Biochemist: Which surface of the target, glycine cleavage system H protein, does this 82-residue minibinder cover?

The target sequence is: MNIPEDLRYTKDHEWVKLLDDGSTALAGITDFAQSELGDIVFVELKAPGTKLKAHEVFGTVEAVKTVADLFAPIAGELVGINEALDAAEVVNTDPYGEGWLVKIKVDDAKAVEELLDAASYRQLIGA

The starting binder is: SPLAKFSKEQQRRFQKLLVKRLLAKMRGEEGGGLSEEERAELERMMAQFSKSELAEVYEILRRRYPGPELEEVYERMIEELR

Modelled complex:
Amino acid sequence: MNIPEDLRYTKDHEWVKLLDDGSTALAGITDFAQSELGDIVFVELKAPGTKLKAHEVFGTVEAVKTVADLFAPIAGELVGINEALDAAEVVNTDPYGEGWLVKIKVDDAKAVEELLDAASYRQLIGA
Amino acid sequence: SPLAKFSKEQQRRFQKLLVKRLLAKMRGEEGGGLSEEERAELERMMAQFSKSELAEVYEILRRRYPGPELEEVYERMIEELR
């Protein structure tokens, strides 16, 4: 189970990486989440320009065996989606890399520091 | 391709709605797979095809979204359209 040390995590099994501009974050689902969902068929995401509160649903993941909601890990504006998601299997094979889901212009970068670190997330999922 | 009457964006939308409904049916989620709006949209799109054209659409869908769990569903849908 891969849990990168340089990311932040949520109880909903999403990861966040604040980019070098200090105000934009990448977000996606964890290696744990993709393994629990199984084969992902497609991802539906709200459009860029959508304003998000923390924990607001911003999309869904349609897997063969189930559907899961995607919860905004932090408040902000959705400013980009990953166009590579037409091949949704990248979320299964590279959830922290090519399988990223959205870019969020964060309302408050300090909120990222309040998310779970890798050690806390590892404890949450029993890894 | 029977899908040529749709724009590329419409083709992607159509295929997504079809596979979403098939997956929900497989999971036993009859009314839970599509919203009322999505069902109406899908029905309007499907109405633009003959039965033989729809069979070809399911063959395209089978190639785009393969899977052992879906294979039997694709075969049944295509057979029903003959």

Structural biologist: It covers a patch of strands and loops, where the target's hydrophobic V41, F42 and V64 lie beside its acidic E44 and E62. Binder helix 1 supplies most of the contacts. The structures, and every verdict on whether binding rises, falls or holds, are computed rather than measured. Each step is compared with the template, the best design so far.

Biochemist: The first step swaps binder Q to R at position 15 and M to K at position 46. What happens?

Structural biologist: The pair is predicted to impair binding. Neither Q15 in helix 1 nor M46 in helix 2 steadily touches the target, and the variant cannot be placed reliably, so contacts don't explain the drop.

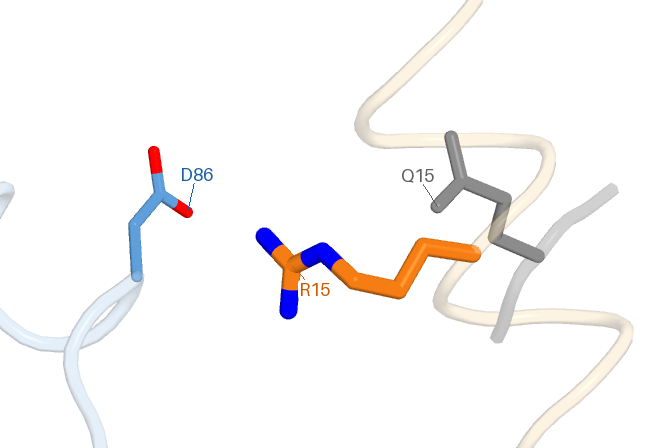
Q to R at position 15 near target D86, with the old side chain gray, the new one orange and target residues blue. Only one of the repeated predictions is pictured each time, with dashes for its possible hydrogen bonds; the text counts only contacts that most of the models share.

Biochemist: What about Q to E at position 10 and E to R at position 79?

Structural biologist: That scores level with the template, which stays. These sites, in helices 1 and 4, make no lasting target contact before or after, which may be why they tolerate new charges.

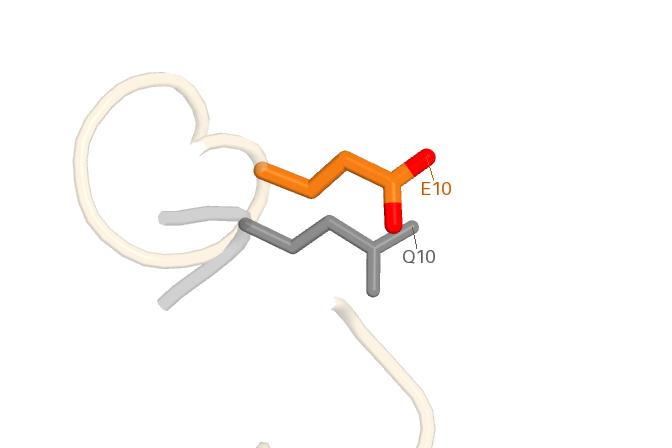
Q to E at position 10, with no target residue close enough to draw.

Biochemist: And R to E at position 64 with G to Y at position 67?

Structural biologist: It scores far below the template. Binder R64, in helix 3, hydrogen-bonds to the backbone of target D86, while loop residue G67 has no steady partner. Glutamate cannot donate that bond, but without a dependable pose the cause remains open.

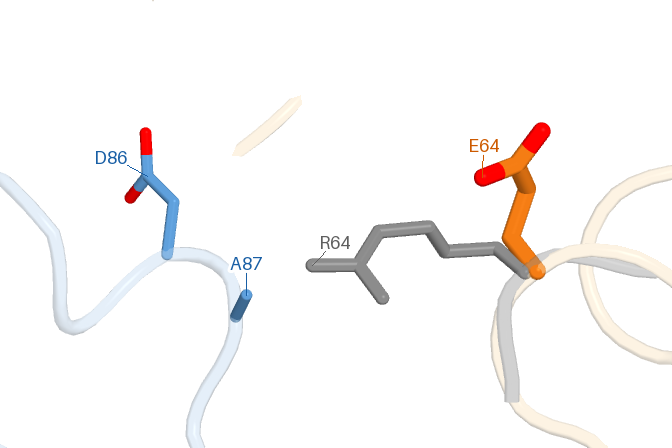
R to E at position 64, overlaid on the earlier pose, near target D86 and A87.

Biochemist: How about V to Y at position 19 and R to K at position 64?

Structural biologist: This underperforms in silico. Binder V19, in helix 1, rests against target F42. Tyrosine may crowd that spot, or lysine may miss the bond to target D86, though the variant's placement is uncertain.

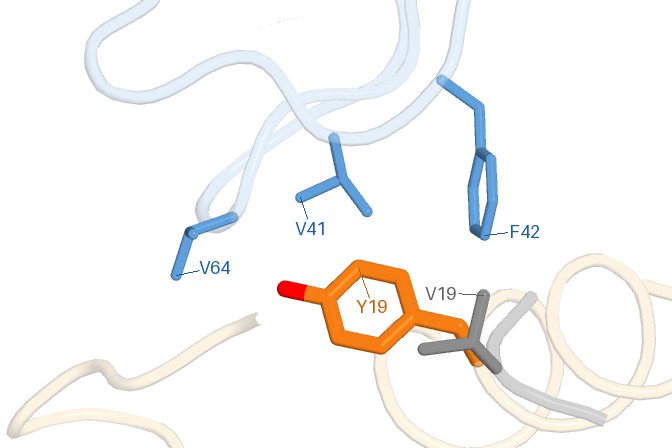
V to Y at position 19 beside target V41, F42 and V64.

Biochemist: And R to L at position 12 with V to I at position 19?

Structural biologist: Predicted binding is about unchanged, and the template stays. Isoleucine, branched like valine, still sits against target F42. Binder position 12, in helix 1, stops grazing target D86, and binder L23 and R64 lose their contacts with target E62 and D86, respectively, at no evident net cost.

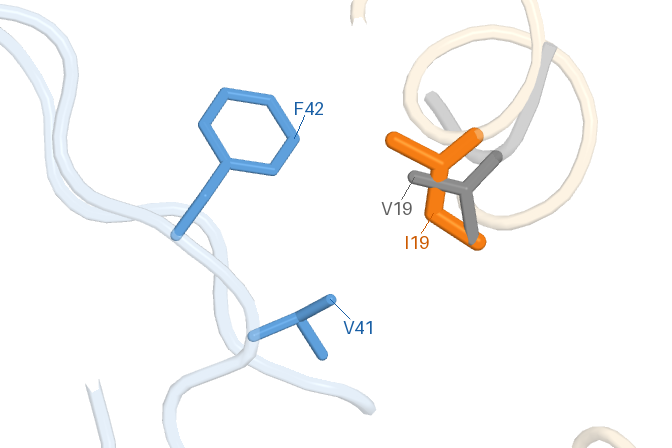
V to I at position 19 beside target V41 and F42.

Biochemist: What do K to N at position 16 and R to G at position 64 do?

Structural biologist: They are predicted to diminish binding. In the template, K16 of helix 1 brushes target F42, V43 and E44. No clear pose emerges for the variant. Perhaps losing positive charge hurts, or glycine loosens helix 3.

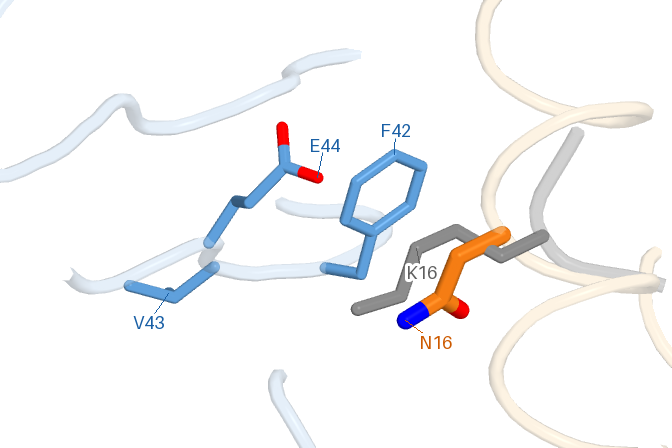
K to N at position 16 near target F42, V43 and E44.

Biochemist: Next, Q to E at position 10 with L to V at position 23?

Structural biologist: That scores below the template. Binder L23, in helix 1, lies against target V41 and E62, and valine may be too short to reach them. The swap at position 10 is tolerated in another pairing, so suspicion falls on position 23, although the new geometry is unresolved.

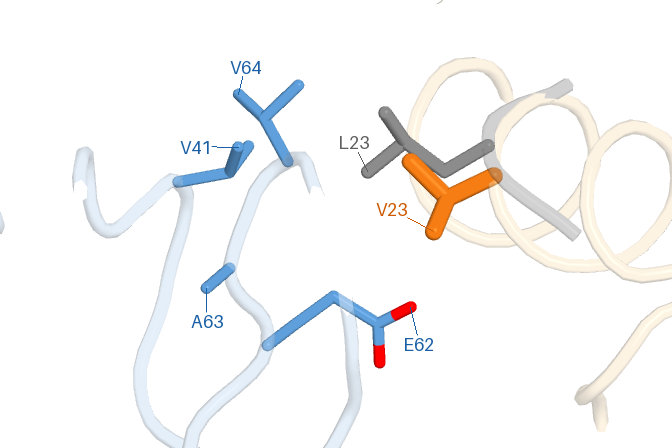
L to V at position 23 beside target V41, E62, A63 and V64.

Biochemist: And M to Y at position 26 with R to K at position 27?

Structural biologist: These helix 1 swaps are predicted to impair binding severely. Binder M26 touches target V64. Binder R27 forms a salt bridge with target E62, hydrogen-bonds to the backbone of A63 and V64, and leans on K65 and T66. Lysine keeps the charge but lacks arginine's fan of hydrogen-bond donors. That could matter, as could tyrosine's bulk, but there is no trustworthy pose to tell us.

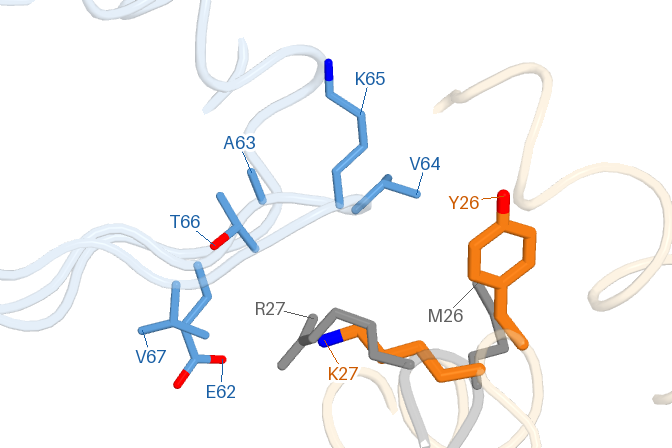
M to Y at position 26 and R to K at position 27, with target E62 through V67.

Biochemist: What about R to Y at position 12 and L to H at position 23?

Structural biologist: The variant underperforms badly in silico, with no settled placement. Binder R12 only skims the target, so my guess is that polar histidine replaces leucine poorly against target V41.

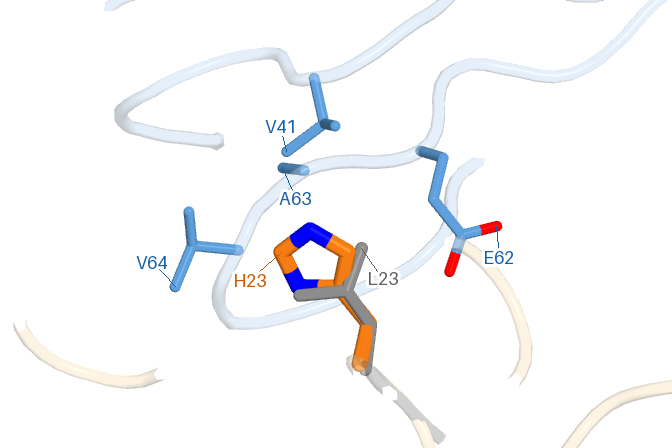
L to H at position 23, overlaid on the earlier pose, near target V41, E62 and V64.

Biochemist: And Q to R at position 15 with G to Y at position 67?

Structural biologist: This is predicted to boost binding greatly, and becomes the template. Binder R15 has no steady partner, but Y67 now lies across target D39, V41 and V64. Binder K16 also gains a salt bridge to target E44, and binder L23 reaches target V64. The ring plausibly covers hydrophobic surface that glycine leaves open. Still, each swap also appears in a losing pair, so neither earns sole credit.

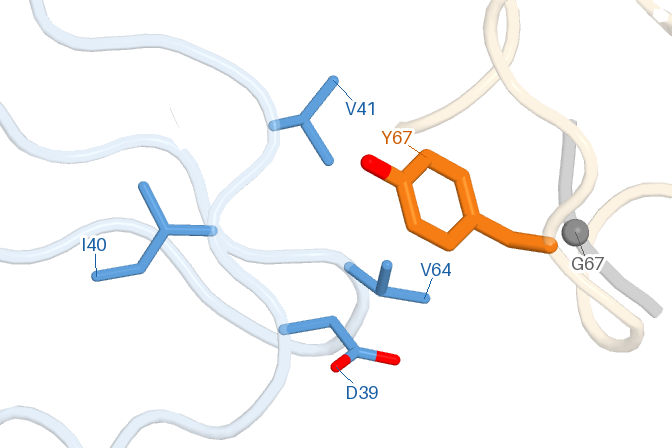
G to Y at position 67 beside target D39, I40, V41 and V64.

Biochemist: From there, what of K to G at position 16 and R to Y at position 64?

Structural biologist: It scores far below the new template. Glycine removes the side chain that meets target F42 and E44, and may weaken helix 1, while tyrosine may forfeit the bond to target D86. The variant's own contacts are uncertain.

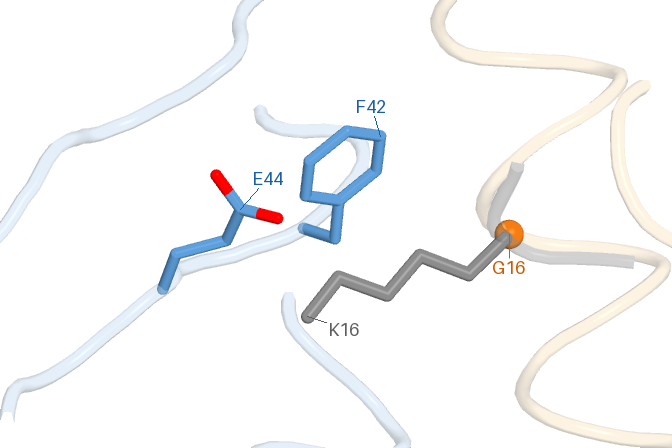
K to G at position 16, overlaid on the earlier pose, near target F42 and E44.

Biochemist: How about Y to E at position 67 and E to F at position 69?

Structural biologist: They are predicted to diminish binding sharply, leaving no reliable pose. Glutamate at 67 would trade the ring for a negative charge near target D39. Binder E69, in helix 4, touches target V64, and phenylalanine might fit poorly there.

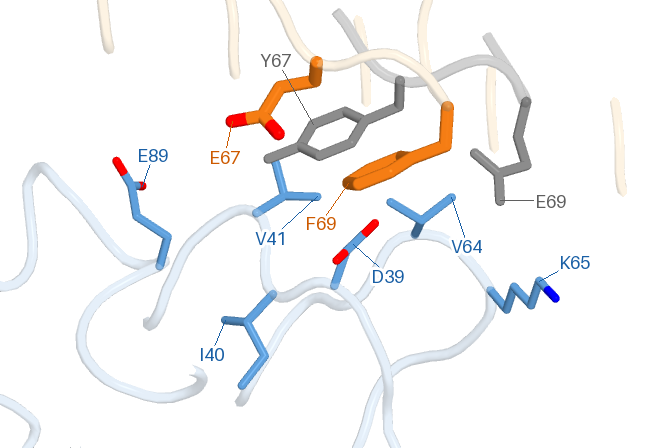
Y to E at position 67 and E to F at position 69, overlaid on the earlier pose, near target D39, V41 and V64.

Biochemist: And R to Y at position 12 with R to G at position 27?

Structural biologist: That falls far below the template in silico. Its placement is unclear, but glycine cannot reproduce arginine's bonds to target E62, A63 and V64, which seems the likelier cause.

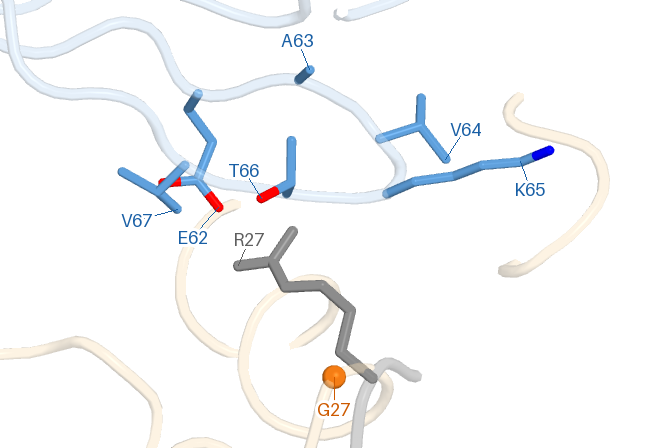
R to G at position 27, overlaid on the earlier pose, with target E62 through V67.

Biochemist: What follows from L to I at position 23 and R to I at position 27?

Structural biologist: Together they are predicted to impair binding greatly. Binder I23 only grazes target V41 and V64, and I27 holds nothing steadily. Salt bridges appear from binder R15, K20 and R64 to target D86, E62 and E89, respectively, but apparently cannot replace the lost packing and bonds.

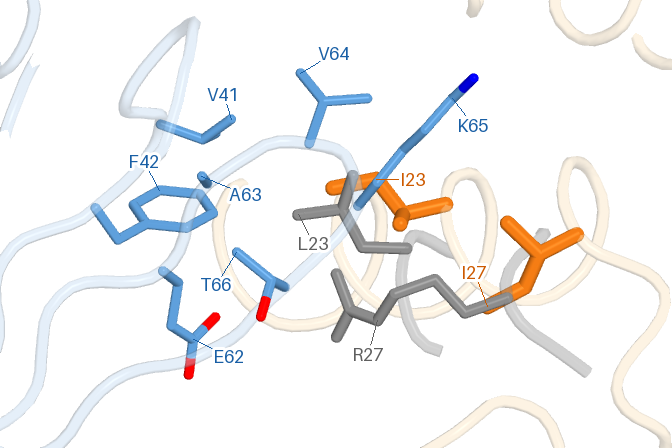
L to I at position 23 and R to I at position 27, near target V41, E62 and V64.

Biochemist: And L to S at position 70 with I to R at position 78?

Structural biologist: This underperforms heavily in silico. Neither helix 4 site steadily contacts the target, before or after. Yet binder L23 shifts from target E62 and V64 toward F42, and binder M26 leaves target V64, despite new salt bridges to target D86 and E89. The original hydrophobic residues may support the binder's fold.

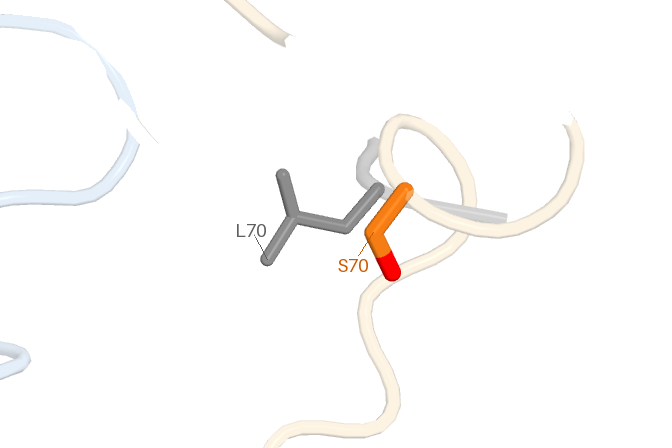
L to S at position 70, with no target residue close enough to draw.

Biochemist: What about R to N at position 12 and K to N at position 16?

Structural biologist: It scores below the template. Binder N16 still touches target F42 but loses the salt bridge to E44, being shorter and uncharged. Binder N12 gains a hydrogen bond to target D86, and binder R13 and R64 pair with target E44 and E89, seemingly without making up the difference.

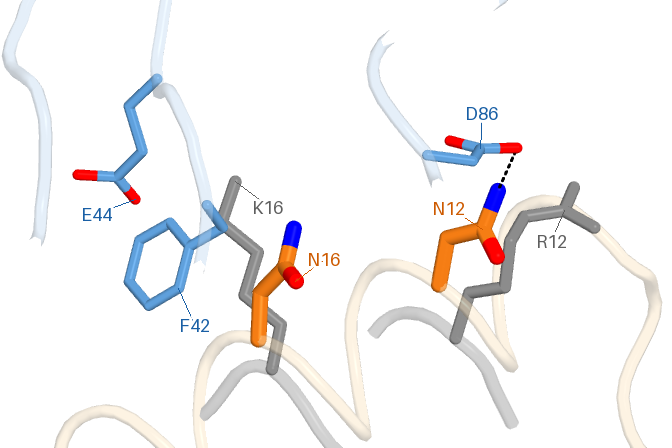
R to N at position 12 and K to N at position 16, with target F42, E44 and D86.

Biochemist: And S to E at position 52 with R to E at position 64?

Structural biologist: These are predicted to improve binding, and both enter the template. Neither helix 3 glutamate steadily touches the target, and the bond to target D86 disappears, so contacts don't explain the gain. The same swap at position 64 belongs to an earlier losing pair, suggesting that context matters.

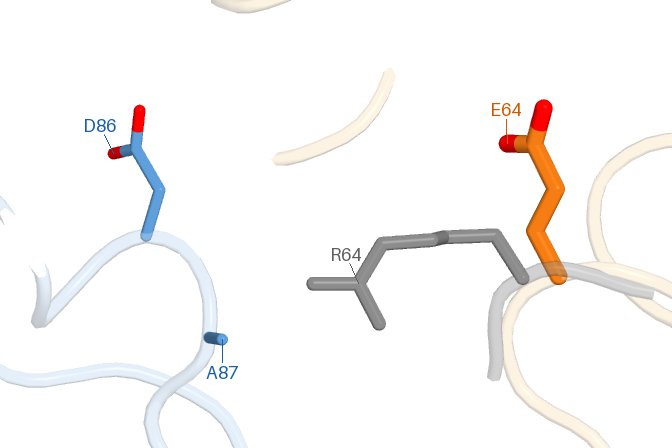
R to E at position 64 near target D86 and A87.

Biochemist: How about K to F at position 20 and R to E at position 27?

Structural biologist: That scores far below the template and yields no convincing pose. Binder K20, in helix 1, lies along target F42 and pairs with E44. Phenylalanine cannot form that salt bridge, and glutamate at 27 would probably repel target E62.

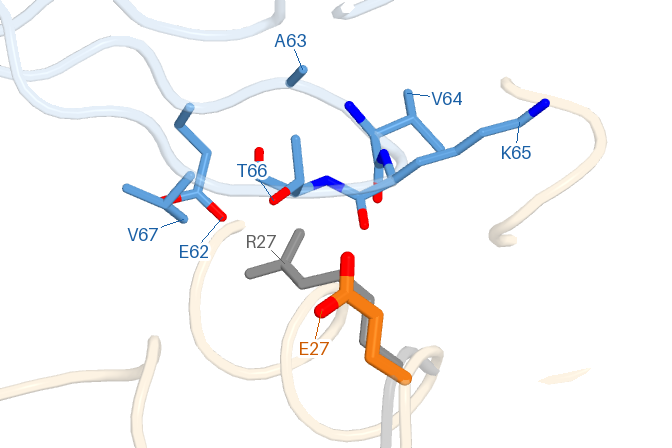
R to E at position 27, overlaid on the earlier pose, with target E62 through V67.

Biochemist: Which design is best overall?

Structural biologist: The one carrying Q to R at position 15, S to E at position 52, R to E at position 64 and G to Y at position 67. It scores far above the start, with a confidently predicted interface.

Its sequence is: SPLAKFSKEQQRRFRKLLVKRLLAKMRGEEGGGLSEEERAELERMMAQFSKEELAEVYEILRREYPYPELEEVYERMIEELR

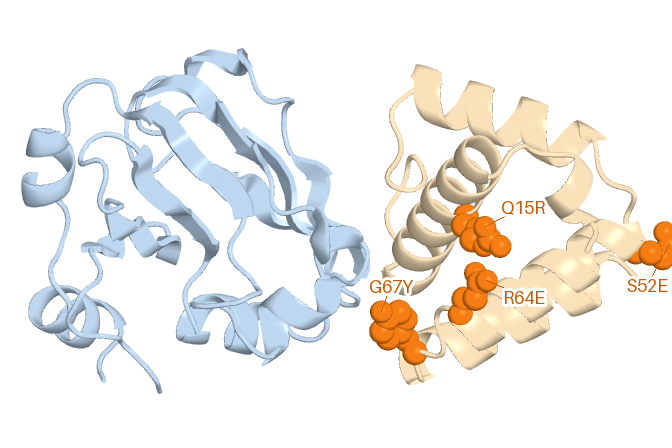
The whole final complex, with the target pale blue, the binder pale orange and side chains that differ from the start as orange spheres.

Biochemist: So what does this target want from a binder?

Structural biologist: The predictions favor hydrophobic cover edged with long, positive side chains. Binder V19, L23, M26, Y65 and Y67 cover target V41, F42 and V64, with binder E69 also touching V64. Position 19 appears to accept valine or isoleucine, while the best designs have leucine at 23 and tyrosine at 67. Binder K16 and K20 lie on target F42 and pair with E44, and binder R27 ties into target E62 and the neighboring backbone.

The predictions argue against replacing R27, shortening K16, reshaping L23, or putting polar residues at binder positions 70 and 78. Extra salt bridges to target D86 and E89 do not appear to rescue a disturbed central patch. Because the swaps come in pairs, these preferences for individual positions remain inferences.